Q: The target is an S-adenosyl-L-methionine-dependent methyltransferase from Sordariales, possibly just one domain of it.

Target sequence: MTTPLPTLTTTPTRHPTSCTSLSLPLLSLLNRVLPSPGPPHTSSSSPTLTLSIGSGPGLLEALFLHHYPSRSASFYGVEVAPPISQLKEGKEVNTWLPEQNTVTVPGTWALVDKEMLGEVGGLVFVYPRSGGLVGRYLEEAERVEVVVWIGPWCDVEEYEEVLKVWGVRQEVPMGGEGDGEEEEGGKLVEEGEVVLVYRRRTE

Starting minibinder: MSEEEIDKKFEEYKKLFVEALKELKKEEDNPEEFRNKAYIIQAQIFQRMFPGGGKLIPWKIRKKLIKKFEEIIEEIQ

Predicted starting complex, target first:
């Protein structure tokens, strides 16, 4: 038996297992800015994977895949590998994101393995704990083209110092403009939170 | 877990996956919706194959496993 995913609206809401507030416009933004999905067995000149670094309970990521299931072969949450005893006791932090969409690292200091990293075109950081790790991913992920950062207003200056060296901030429109299609209008996140989108500098 | 153990586990569950996709095909004519639902089935089977341990599988081996699932989806689609 699994706990059902919460139902989202265009108004950001909090869930106890998510650091960021959650909304349909936030998921729509992720789908619009992250690299296009592709079959994992097909050769591609563009990197197609996206990693969410430090996915924790995995709720945002699970909701994203629920709403955009075509992303299932190309989107992964990254977590520190739990001890075997915790796996057997069901005391894992990740209660939402399927194991198929989860990869592990040996510690909070570690990056995903280099072969995987070479296939990554997008990175998502939700309330990351240090700019150092963000910077290391940006340095080592040579094919990453877009980064999404979600966190509190008070952290923006610290993380933009790292991000602005690497890329250029993309303006994030508030909600969609409809021409007959599904509209995801509304706020992305609650007051006090910020969504940043950066793209690799093309020079 | 060794790559040989993972391959053996995949062969053990392959028939179940194929049969589930064939049942899905009877009810879902839309190719995009078929693929979306096939990924859900794949996630359920992956969890049964590797309860609690699937996320520990190294990426090199994971890629091969993902490719095997994708080939079956495309064959039945």
């Amino acid at each position: 038996m699994t706990t059902p995913l919460p139902t989202l609206t265009t108004t950001p809401t909090r869930h106890p297992t998510s650091c960021t507030s959650l909304s349909l416009p936030l998921l729509s933004l992720l789908n619009r800015v992250l690299p296009s999905p592709g079959p994992p067995h097909t050769s591609s000149s563009s990197p197609t994977l996206t990693l969410s670094i430090g996915s924790g309970p995995g709720l945002l990521e699970a909701l994203f895949l629920h709403h955009y299931p075509s992303r299932s072969a190309s989107f992964y949450g990254v977590e520190v590998a739990p001890p075997i005893s915790q796996l057997k006791e069901g005391k894992e932090v990740n209660t939402w994101l399927p194991e198929q969409n989860t990869v592990t690292v040996p510690g909070t200091w570690a990056l995903v393995d280099k072969e995987m990293l070479g296939e990554v075109g997008g990175l998502v950081f939700v309330y990351p704990r240090s700019g150092g790790l963000v910077g290391r991913y940006l340095e080592e992920a040579e094919r990453v083209e877009v980064v999404v950062w979600i966190g509190p207003w008070c952290d923006v200056e610290e993380y933009e110092e790292v991000l602005k060296v690497w890329g250029v901030r993309q303006e994030v429109p508030m909600g969609g403009e409809g021409d007959g299609e599904e509209e995801e209008g509304g706020k992305l996140v609650e007051e006090g939170e910020v969504v940043l989108v950066y793209r690799r500098r093309t020079e | 877990m060794s790559e040989e153990e993972i391959d053996k586990k995949f062969e053990e569950y392959k028939k179940l996956f194929v049969e589930a996709l064939k049942e899905l095909k009877k009810e879902e004519d839309n190719p995009e919706e078929f693929r979306n639902k096939a990924y859900i089935i794949q996630a359920q089977i992956f969890q049964r194959m590797f309860p609690g341990g699937g996320k520990l599988i190294p990426w090199k081996i994971r890629k091969k496993l993902i490719k095997k699932f994708e080939e079956i989806i495309e064959e039945i689609q």

A: All structures and outcomes here are computed predictions; no binding has been measured.

Q: Is predicted binding worse or better with F50M and W59Y in the binder?

A: Much worse. Binder W59 lies against target L49, Y76, E115, M116 and E119, hydrogen bonding to E119. Tyrosine keeps that bond but loses Y76, so its smaller ring may fill the site less well. Position 50 only grazes target E99 either way, though F50M could share the blame.

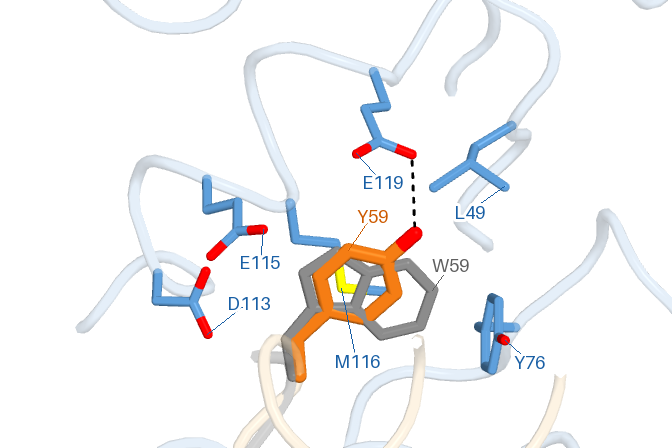
W59Y near target L49, Y76, M116 and E119, with the old side chain gray, the new one orange and target residues blue. Dashes in these pictures mark polar contacts in a single prediction; only those that persist from model to model count as bonds in the text.

Q: If L56Y and W59N went into the binder, would the modelled complex be more or less stable?

A: Far less stable, with no reliable placement of the binder. Asparagine cannot supply tryptophan's broad surface, and tyrosine may be too bulky where loop residue L56 meets target A81 and T104.

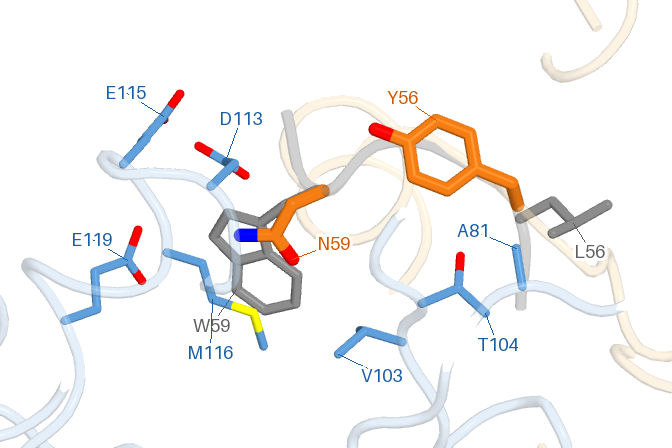
W59N and L56Y overlaid on the earlier pose, near target A81, T104, M116 and E119.

Q: Might the A43L, W59I variant be expected to bind more poorly?

A: Yes, far more poorly, and its position is uncertain. Binder A43 touched target Q100, but the likelier trouble is at 59: isoleucine is hydrophobic, yet has neither a flat ring nor a hydrogen bond donor for target E119.

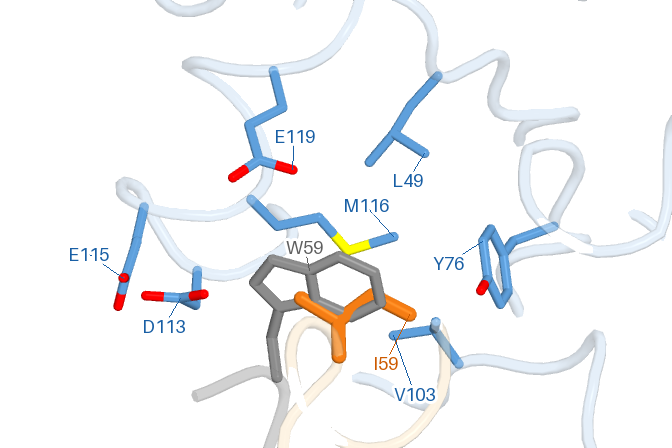
W59I beside target L49, Y76, M116 and E119.

Q: Do N36D and K55Q bring a predicted gain in affinity?

A: No, a large loss. Binder K55 forms salt bridges with target E79 and E92. Neutral glutamine keeps the backbone hydrogen bond to target T104 but loses both bridges, along with packing on P82 and E99. Position 36 still touches target P69, so the missing charge is the stronger suspect.

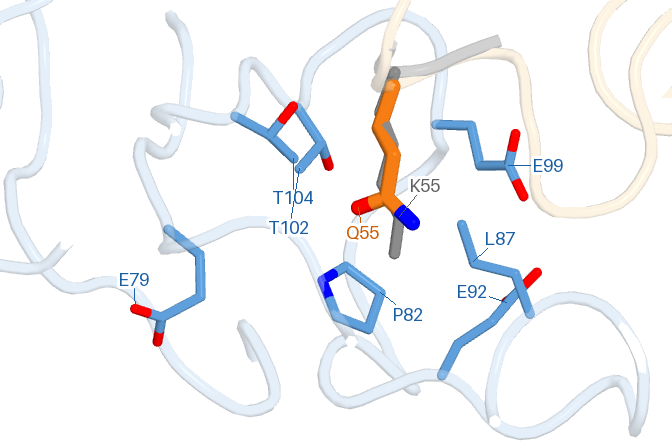
K55Q among target E79, P82, E92 and T104.

Q: How would you characterise the impact of F46Y and E70A on the bound state?

A: It is predicted to be stabilised, and this candidate becomes the parent sequence. Tyrosine covers target E99 and Q100 as phenylalanine did, while A70 gives up glutamate's contact with target H41. Binder Y39 trades target A73 for P69, and binder I66 gains target Y76. That repacking may help, but neither mutation can be credited alone.

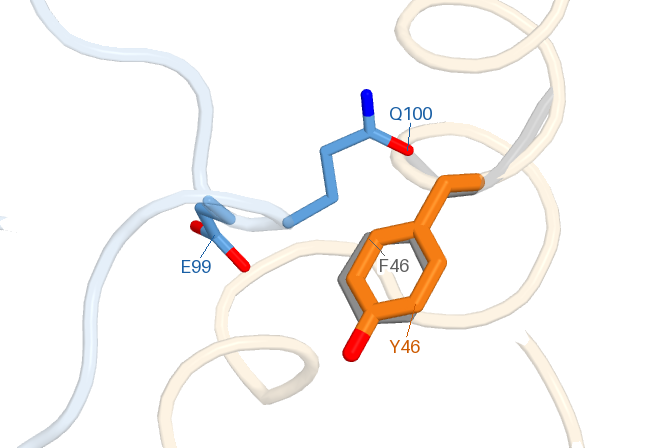
F46Y beside target E99 and Q100.

Q: Is computed binding worse or better with Y39M and Y46Q?

A: Much worse than for the parent sequence. M39 touches target A73 instead of P69 and S72, and Q46 hardly reaches target Q100. Binder Q42 also loses its hydrogen bond to Q100. Replacing two rings with flexible chains probably loosens the second helix against the target.

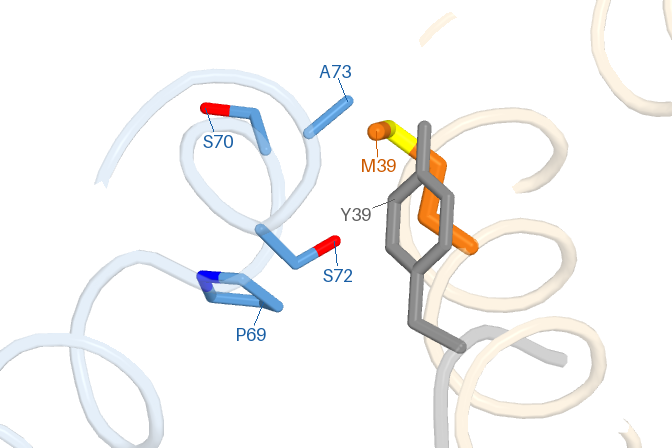
Y39M near target P69, S72 and A73.

Q: With N36Y, L56M and K63R, would the complex be more or less stable?

A: Far less stable, by prediction. Binder K63 paired with target E115 and E119; arginine keeps the charge but sits at target A73 instead. Y36 moves from target P69 to H66, M56 leaves target T104, and binder W59 loses target Y76. The binder seems to shift as a whole, and a new salt bridge from its K60 to target E115 does not compensate.

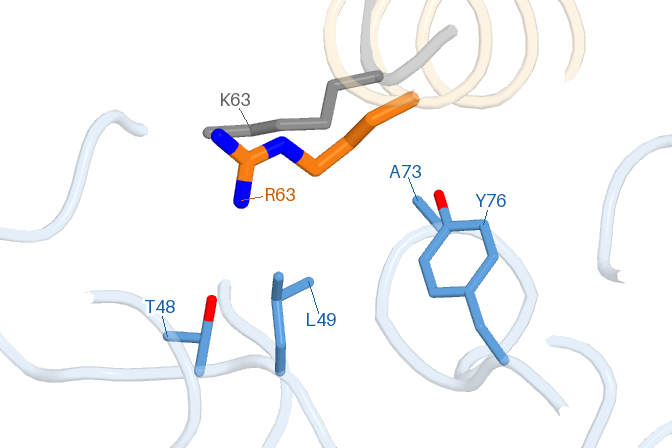
K63R near target L49, A73 and Y76, with the old binder overlaid on the new pose.

Q: Might Y39R, Q42M and Q47M be expected to weaken binding?

A: Yes, severely, and no dependable pose emerges. Methionine cannot reproduce binder Q42's hydrogen bond to target Q100, and arginine puts a charge where Y39 rested on target P69 and S72. Binder Q47 only brushed target E99, so it seems less likely to matter.

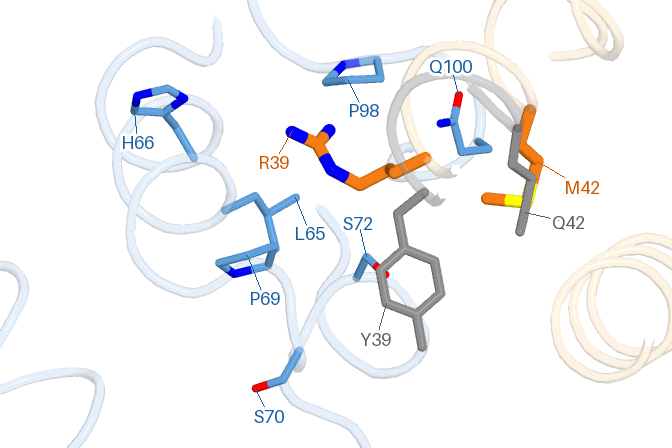
Y39R and Q42M near target P69, S72 and Q100.

Q: Are N36D and L56I a gain-of-affinity pair?

A: No, predicted affinity falls. Both positions keep their target partners, P69 and T104, but binder Y39 loses target P69 and binder I66 loses target Y76. Isoleucine branches closer to the backbone and may reshape the loop, though the contacts do not settle the cause.

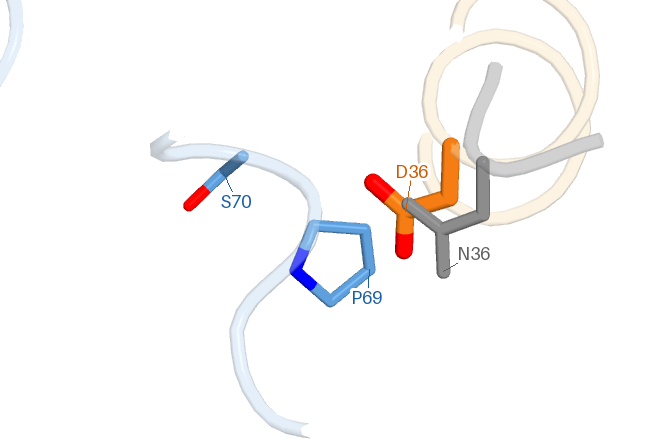
N36D beside target P69 and S70.

Q: What do A43L and G53Q do to the bound state?

A: They stabilise it in the model, giving a new parent sequence. Leucine extends beyond alanine's contact with target Q100 to reach P98, and Q53 makes a backbone hydrogen bond to target E99, which glycine had only grazed in the previous parent sequence. Binder Y39 loses target P69 but bonds to N101, and binder I66 reaches target Q100. A closer fit around this target loop plausibly explains the gain. It also points to W59I as the problem in the earlier A43L candidate.

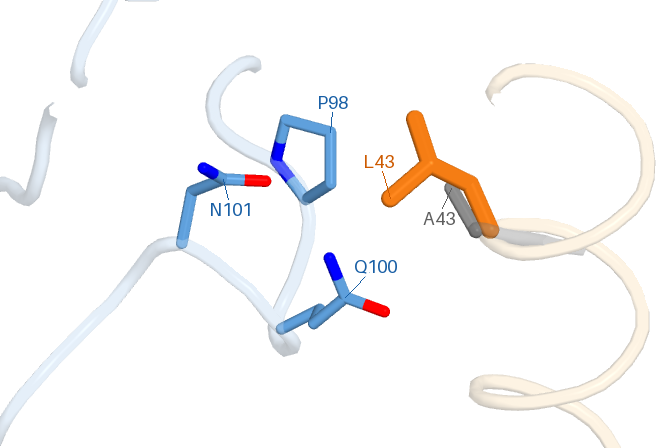
A43L beside target P98, Q100 and N101.

Q: Is binding worse or better with Y46Q and L56M?

A: Much worse, as predicted. Q46 makes a backbone hydrogen bond with target Q100 but loses E99, and M56 only skims target T104 and its surroundings. The hydrogen bonds from binder Q42 to target Q100 and binder Y39 to target N101 disappear. The ring at 46 may support that network.

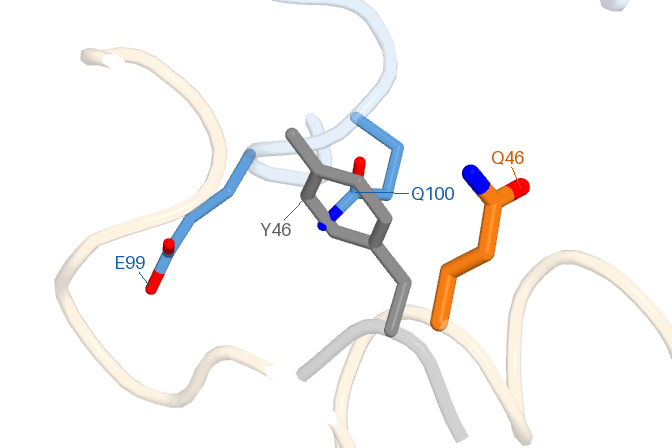
Y46Q beside target E99 and Q100.

Q: If N36D, I40P and K60S went in, would the modelled complex be more or less stable?

A: More stable, so all three enter the parent sequence. D36 still touches target P69, position 40 has no lasting target contact either way, and S60 withdraws from target E115. The gains are indirect: binder Y39 adds target L65 and P69, and binder K67 meets target H41, although binder G52 and K55 lose backbone hydrogen bonds. Proline might adjust the helix beside Y39, but that is conjecture. N36D is evidently acceptable in this combination.

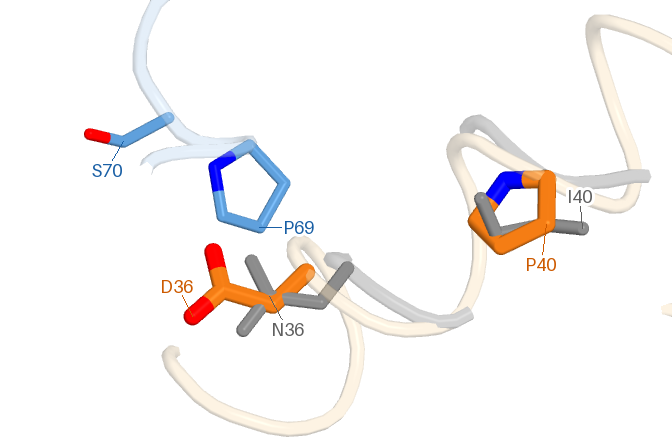
N36D and I40P near target P69 and S70.

Q: Might the Y46D, G52D variant be expected to bind more poorly?

A: Yes, much more poorly. Binder G52 barely met target E99, whereas aspartate brings a like charge close to it, probably causing repulsion. D46 still touches target Q100, but binder Q42 loses its hydrogen bond there, as it has whenever the ring at 46 is removed.

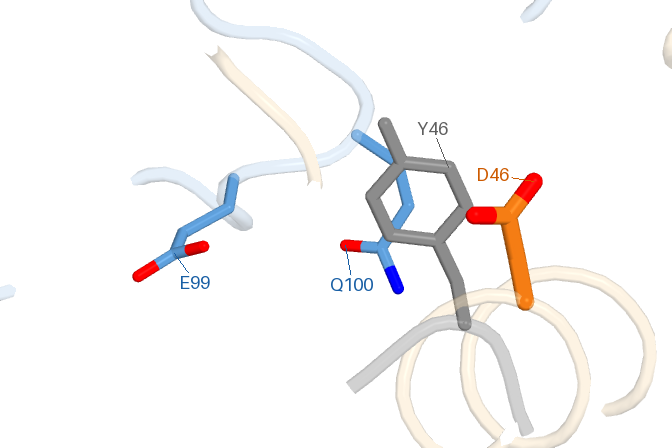
Y46D beside target E99 and Q100.

Q: Do Y39V and Q53R improve affinity?

A: No, predicted affinity is about the same, and the parent sequence stays. Valine keeps target P69 and S72 but loses L65 and the hydrogen bond to N101. R53 retains the backbone bond to target E99, and binder G52 regains its own. Either tyrosine's extra contacts are dispensable or arginine, favourably charged for this acidic region, offsets their loss.

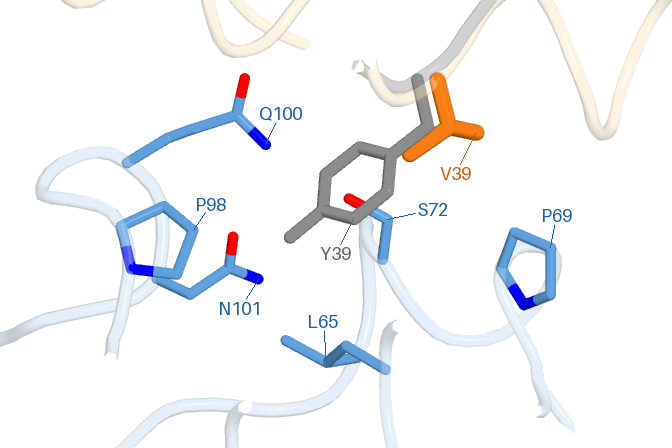
Y39V near target L65, P69, S72 and N101.

Q: How would you characterise the impact of R62Y and I66K?

A: The modelled bound state is greatly destabilised, leaving the binder's placement unclear. Binder R62 hydrogen bonds to the backbone of target Q100 and T102, which tyrosine is poorly shaped to copy. Lysine puts a charge where binder I66 nestled against target A73, Y76 and Q100. Either change could be responsible.

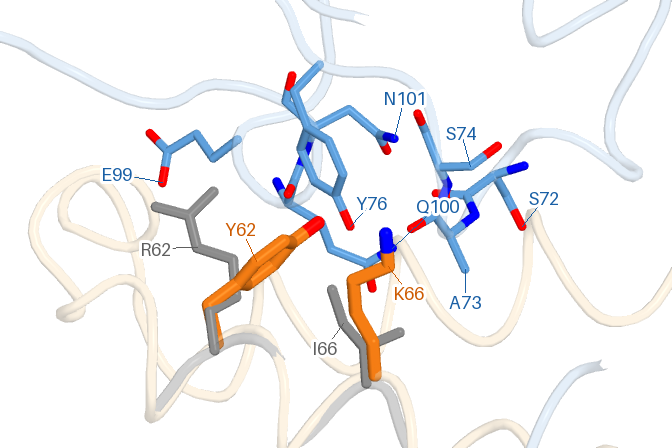
R62Y and I66K overlaid on the earlier pose, near target A73, Y76 and Q100.

Q: Is predicted binding worse or better with K55E and R62M?

A: Far worse, with no trustworthy pose. Glutamate would face target E79 and E92, turning lysine's attraction into repulsion, and methionine lacks arginine's donors for the target backbone.

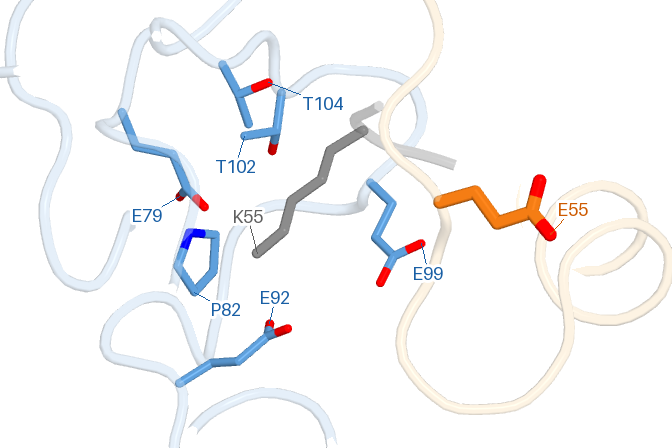
K55E overlaid on the earlier pose, near target E79, E92 and E99.

Q: Which design comes out best?

A: The one carrying N36D, I40P, A43L, F46Y, G53Q, K60S and E70A. It is predicted to bind far better than the start, with a confidently modelled interface.

Final sequence: MSEEEIDKKFEEYKKLFVEALKELKKEEDNPEEFRDKAYPIQLQIYQRMFPGQGKLIPWSIRKKLIKKFAEIIEEIQ

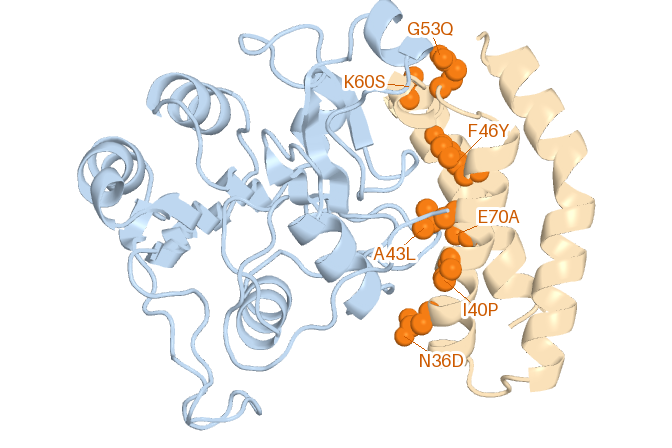
The final complex, with the target pale blue, the binder pale orange and side chains that differ from the start as orange spheres.

Q: What does this target want from a binder?

A: The predictions favour tryptophan at binder position 59, spanning target L49, Y76 and M116 and bonding to E119. They favour lysine at 55 for target E79 and E92, lysine at 63 for target E115 and E119, and arginine at 62 for the target backbone at Q100 and T102.

Around target P98 to N101, the preferred binder has an aromatic ring at 46, a hydrogen-bonding glutamine at 42, hydrophobic side chains at 43 and 66, and backbone bonds from 53 and 54. Leucine suits 56, against target T104, while 39 accepts tyrosine or, alongside R53, valine.

The predictions argue against shrinking W59, removing the positive charge at 55 or 62, and placing acidic residues near target E99. Since the mutations always came in groups, each single-position preference remains an inference.